# A nanobody against an Actinomycetota NIPSNAP domain-containing protein

The starting design is a nanobody that lies across helices and strands of its target, a NIPSNAP domain-containing protein from Actinomycetota. All structures and binding outcomes here are computed, not measured.

Target sequence: MKVTHTTQWQVKMGRQGDFLNVNRRAAEIHKRLGASEIKLLGALAGAPQSQWTYVMIFDDEAAFANAMVAMDTDQEWLALGAEFVVDPPAEATNSMLARDLLS

Starting design: QVQLVESGGGMVQPGGSLRLSCAASGFIFDYGFMSWVRRAPGKGPEWVSTIFLIDGITSYAESVEGRFTISRDNAKNTLYLQMNSLKPEDTALYYCAKPRGEFAPGGMSYWGQGTQVTVSS

Numbering runs sequentially along each chain, and residues belong to the binder unless marked as the target's.

Framework residues V37, P45 and W47 cover the target's helical A62, A65, N66, V69 and T73, while W111 hydrogen-bonds to target D72. CDR1's F33 meets target F64, M68 and L97. In CDR2, F52 rests against target E61 and L97, and D55 forms a salt bridge with target R99. CDR3 reaches target H5, M68, V69, D72 and S95.

Each design modifies the incumbent, the best design so far.

## G107F and M108F

Q: What do two adjacent phenylalanines do in CDR3?

A: G107F with M108F underperforms the start in silico. Beforehand, G107 skims target M68, M71 and D72, while M108 lies against target M68 and V69 and makes backbone hydrogen bonds. The variant cannot be placed reliably, so crowding by the rings is only a guess.

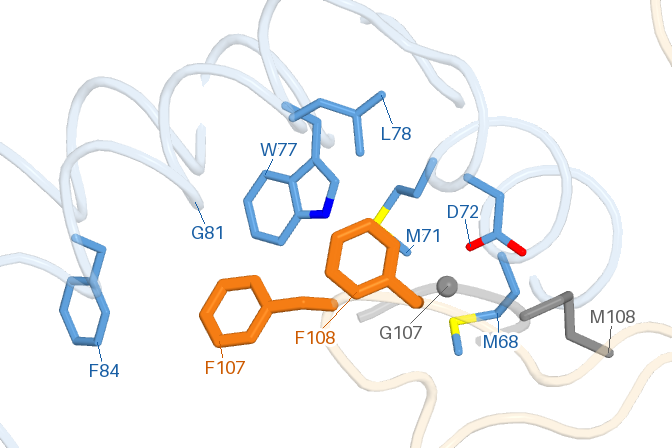
G107F and M108F, laid onto the earlier pose, with old side chains gray, new ones orange and target residues, including M68, M71 and D72, blue. In every panel, a dashed line is a polar contact in that particular model; the text follows the consensus of the predictions, so the two can differ.

## G101D

Q: How does aspartate compare with glycine at CDR3 position 101?

A: G101D is predicted to improve binding and is carried forward. The glycine has no lasting contact, whereas the backbone of D101 hydrogen-bonds to target H5 and S95. A less flexible residue may hold the loop against these strands.

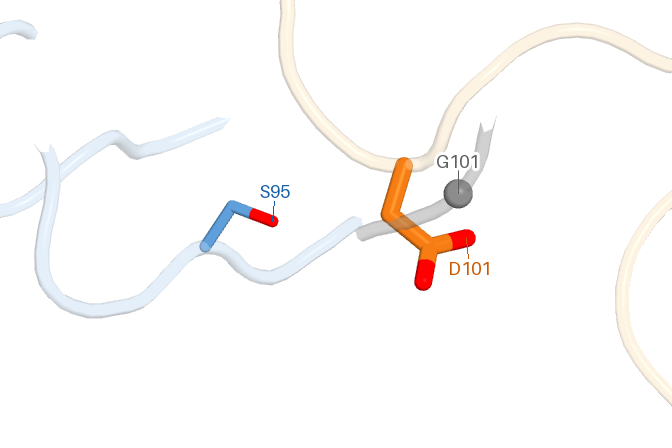
G101D beside target S95.

## D101S and M108L

Q: What if CDR3 takes serine at 101 and leucine at 108?

A: With D101S and M108L, predicted binding is greatly reduced. Position 101 loses its hydrogen bonds, and 108 loosens against target D72. The binder shifts, separating A104 from target W9 and P105 from target L80 and F84. Either replacement could be responsible.

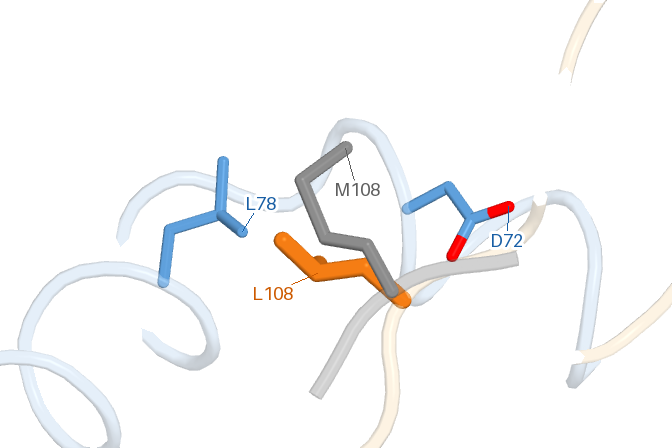
M108L near target D72 and L78.

## D101N and S109Y

Q: How do an amide at 101 and a ring at 109 fare?

A: D101N with S109Y is far inferior by the score. In the incumbent, D101 bonds to target H5 and S95, and S109 to target D72 through both backbone and side chain. Tyrosine may not fit there, but no dependable pose emerges to show it.

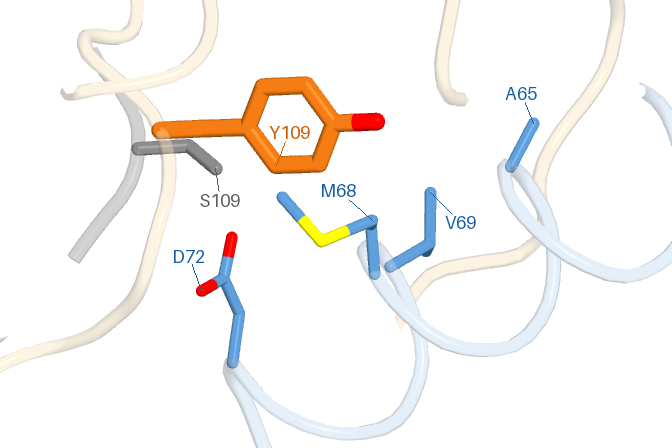
S109Y with target A65, M68, V69 and D72.

## F103A

Q: What happens when CDR3 loses its ring at 103?

A: F103A leaves predicted binding essentially unchanged, and the incumbent stays. Phenylalanine contacts target H5, M56, F64, M68 and M71, while alanine keeps only M68. The ring apparently adds little overall in this largely hydrophobic patch.

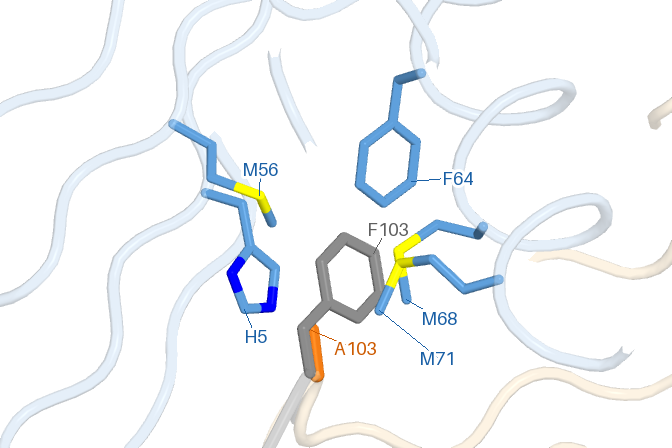
F103A among target H5, M56, F64, M68 and M71.

## F103R and P105F

Q: What about arginine there, with phenylalanine at 105?

A: F103R with P105F is predicted to impair binding. Arginine only grazes target H5, T7 and S95. F105 keeps proline's contacts with target W9 and W77 but loses L80 and F84, and the shifted pose breaks D101's bond to target S95. Charge may suit the patch poorly, or the loop may need proline's rigidity.

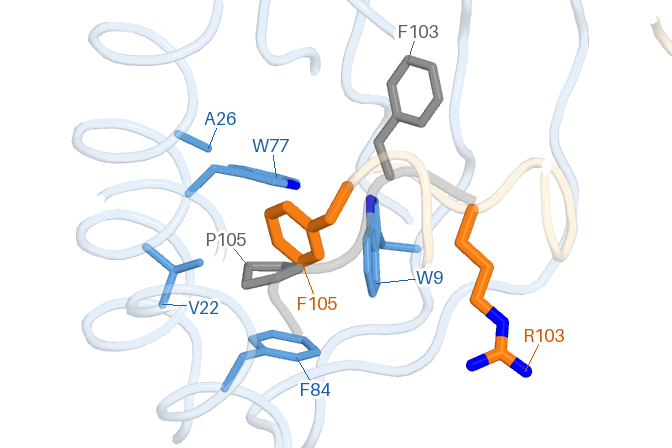
P105F and F103R, with the old binder laid onto the new pose, near target W9, W77 and F84.

## S59T and F103L

Q: How does threonine in CDR2 combine with leucine at 103?

A: S59T with F103L outperforms the incumbent in silico and takes its place. With its extra methyl group, T59 settles against target E61 and A62, which serine only brushes. L103 retains target H5 and M68 from the ring's wider patch. Their contributions cannot be separated.

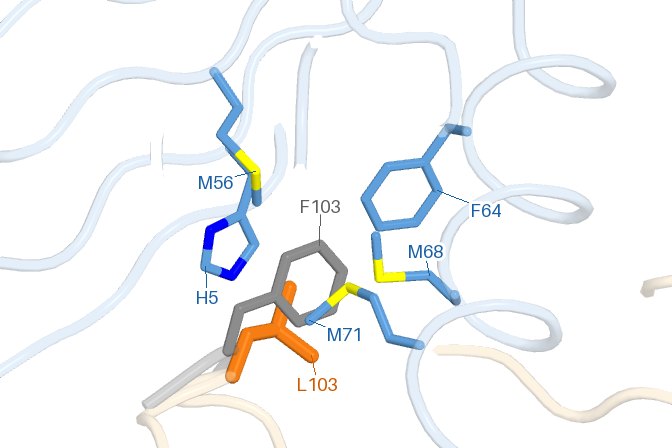
F103L among target H5, M56, F64, M68 and M71.

## D101G and P105F

Q: What follows from restoring glycine at 101 alongside phenylalanine at 105?

A: Predicted binding is reduced by D101G with P105F. Neither position keeps a steady contact, and the binder moves, parting F52 from target L97 and L103 from target H5 and M68. Both replacements free the backbone, which may unsettle CDR3.

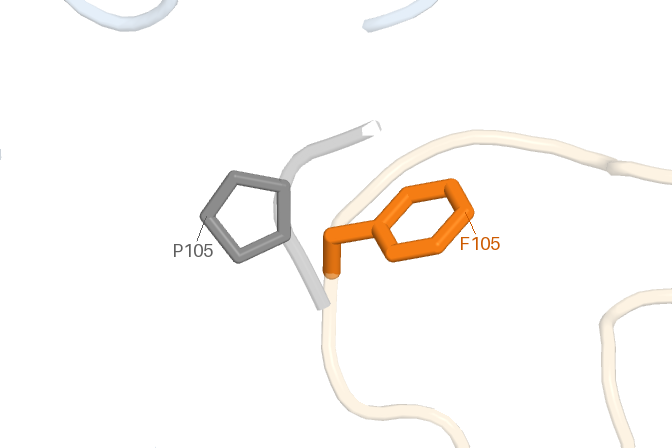
P105F, with the old binder laid onto the new pose and no target residue close enough to draw.

## D55S and T59S

Q: What do two serines do in CDR2?

A: D55S with T59S underperforms heavily in silico. The incumbent has D55 paired with target R99 and T59 against target E61 and A62, while the variant's placement is uncertain. Earlier designs dock with S59, so the missing charge is the likelier cause, though it is not tested alone.

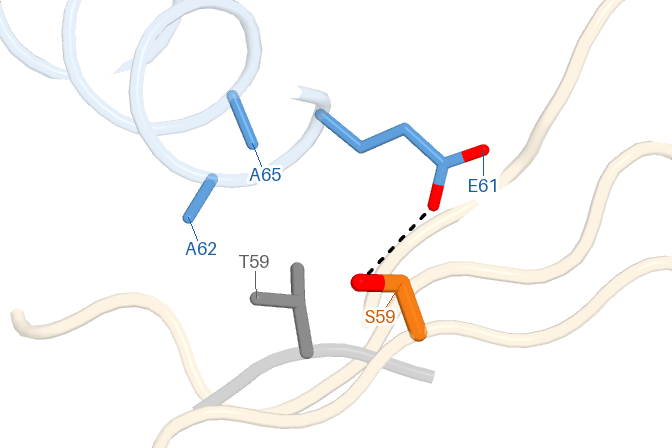
T59S beside target E61, A62 and A65.

## D101T and E102S

Q: Does removing CDR3's two acidic side chains matter?

A: D101T with E102S is about level by the score and is not kept. T101 retains the backbone bond to target H5 but not S95, and S102 touches target A92 more lightly than glutamate does. Negative charge seems dispensable here.

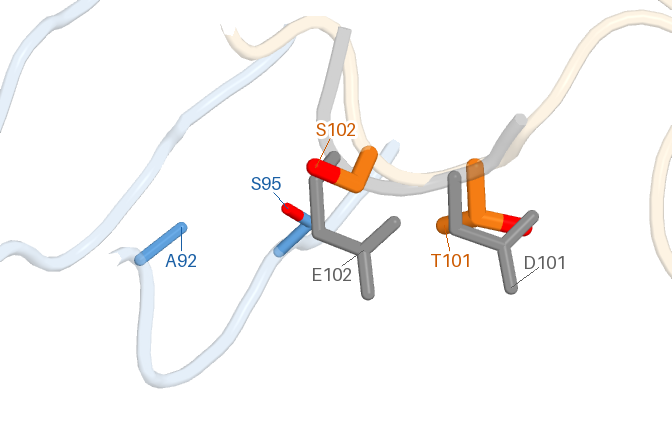
D101T and E102S near target A92 and S95.

## L103I

Q: How does isoleucine compare with leucine at 103?

A: Predicted binding is about the same with L103I, so leucine stays. Isoleucine adds target M56 and M71 to the contacts with target H5 and M68, yet the wider reach brings no clear gain.

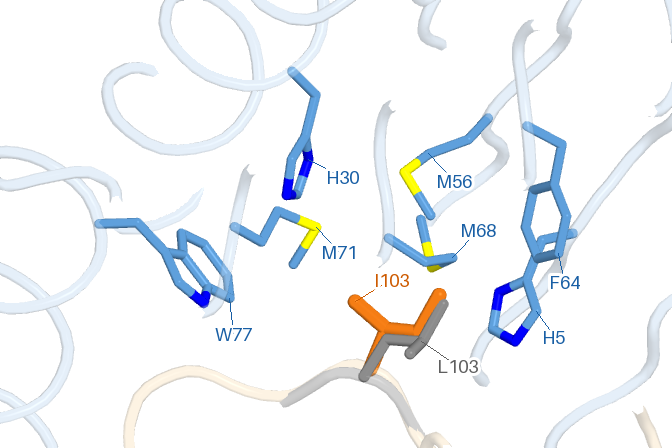
L103I amid target residues including H5, M56, M68 and M71.

## T59I

Q: And isoleucine at CDR2 position 59?

A: T59I is inferior by the score. It keeps target E61 but loses A62. As the pose shifts, P45 and M108 gain helix contacts, while T50 leaves target A65 and F52 leaves target F64 and L97. A larger, wholly nonpolar side chain may sit awkwardly beside the target's glutamate.

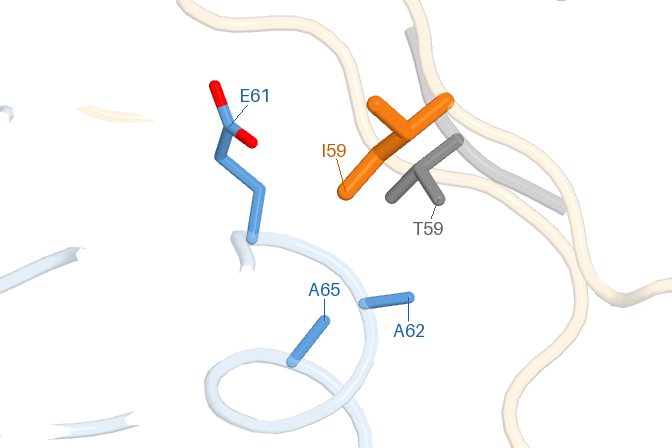
T59I beside target E61, A62 and A65.

## Y31D and I57G

Q: What comes of aspartate in CDR1 and glycine in CDR2?

A: Predicted binding is improved by Y31D with I57G, and both are carried forward. Position 31 has no stable target contact before or after. Position 57 still grazes target R99 but no longer E61, and F52 loses target F64. These contacts do not explain the gain.

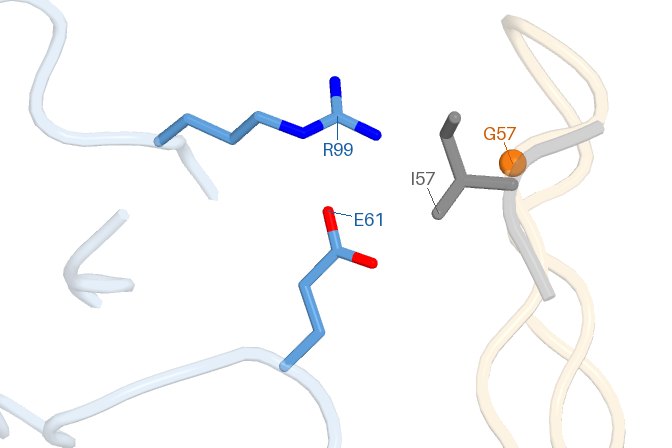
I57G near target E61 and R99.

## L103T and S109N

Q: How does CDR3 respond to threonine at 103 and asparagine at 109?

A: L103T with S109N underperforms in silico. T103 trades target F64 for M56 and M71. N109 keeps the bonds to target D72 and adds one to the backbone of target M68. Burying threonine's hydroxyl may be costly, but the contacts leave the cause open.

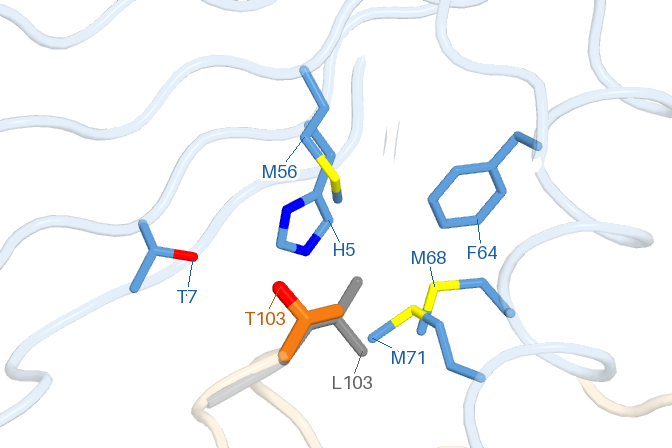
L103T among target H5, T7, M56, F64, M68 and M71.

## T50Y

Q: What does tyrosine do at CDR2 position 50?

A: T50Y is predicted to impair binding severely. Threonine rests on target A65, and tyrosine also reaches target F64. Other contacts appear, including a hydrogen bond from T59 to target E61, but W47 loses target N66. The ring may be too bulky to sit against the helix without strain.

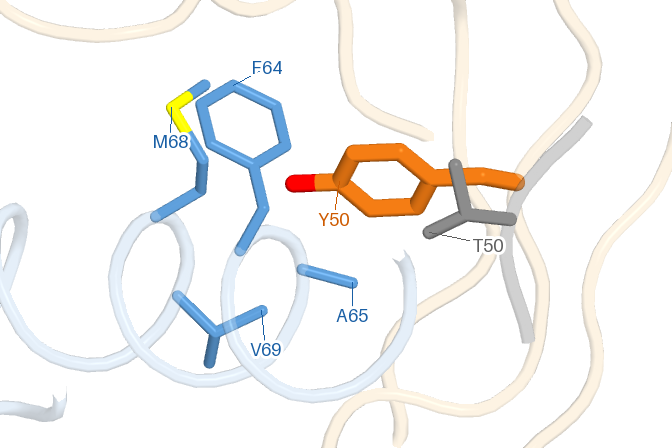
T50Y against target F64, A65, M68 and V69.

## D55W and G106S

Q: How does tryptophan in CDR2 fare with serine in CDR3?

A: D55W with G106S is far inferior by the score. The salt bridge to target R99 disappears, and position 106 moves its faint contacts from target G81 and V85 to D72 and W77. The binder shifts, exchanging several CDR3 contacts. Losing the charge pair is a plausible cause, though serine may contribute.

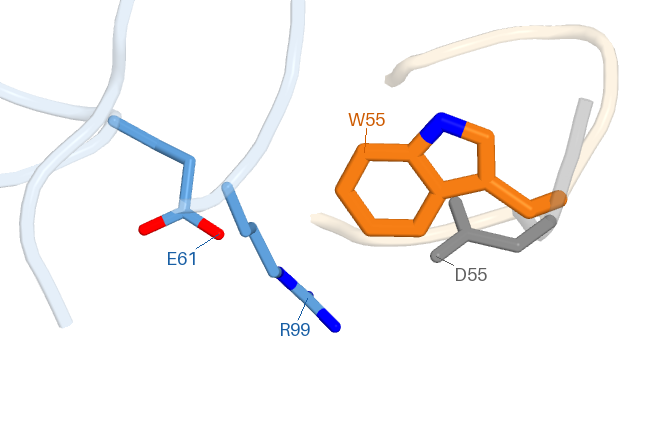
D55W near target E61 and R99.

## The final design: Y31D, I57G, S59T, G101D and F103L

The best design of the series far outperforms the start in silico, and its interface is modelled with confidence.

Final design: QVQLVESGGGMVQPGGSLRLSCAASGFIFDDGFMSWVRRAPGKGPEWVSTIFLIDGGTTYAESVEGRFTISRDNAKNTLYLQMNSLKPEDTALYYCAKPRDELAPGGMSYWGQGTQVTVSS

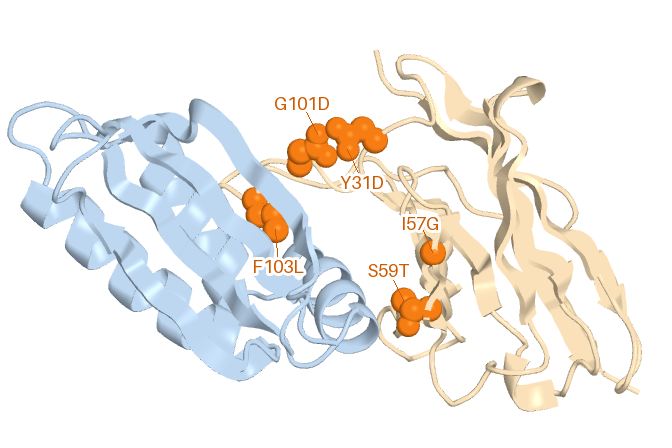
The final complex, with the target pale blue, the binder pale orange and side chains that differ from the start as orange spheres.

## What this target wants from a binder

The predictions favor aromatic and nonpolar cover for the target's E61 to T73 stretch and L97, supplied by F33, V37, P45, W47 and F52, though none of these is varied. They also favor keeping the polar anchors: aspartate at 55 facing target R99, and S109 and W111 bonding to target D72. Threonine suits positions 50 and 59.

In CDR3, they favor a residue at 101 whose backbone bonds to the target's strands, as aspartate's does, and proline at 105 against target W9, W77, L80 and F84. Position 103 accepts nonpolar side chains of several sizes.

The predictions disfavor tyrosine at 50, isoleucine at 59 and glycine at 101. Paired replacements suggest, less firmly, avoiding loss of the charge at 55, polar or charged residues at 103, and new aromatic rings at 105 or 107 to 109.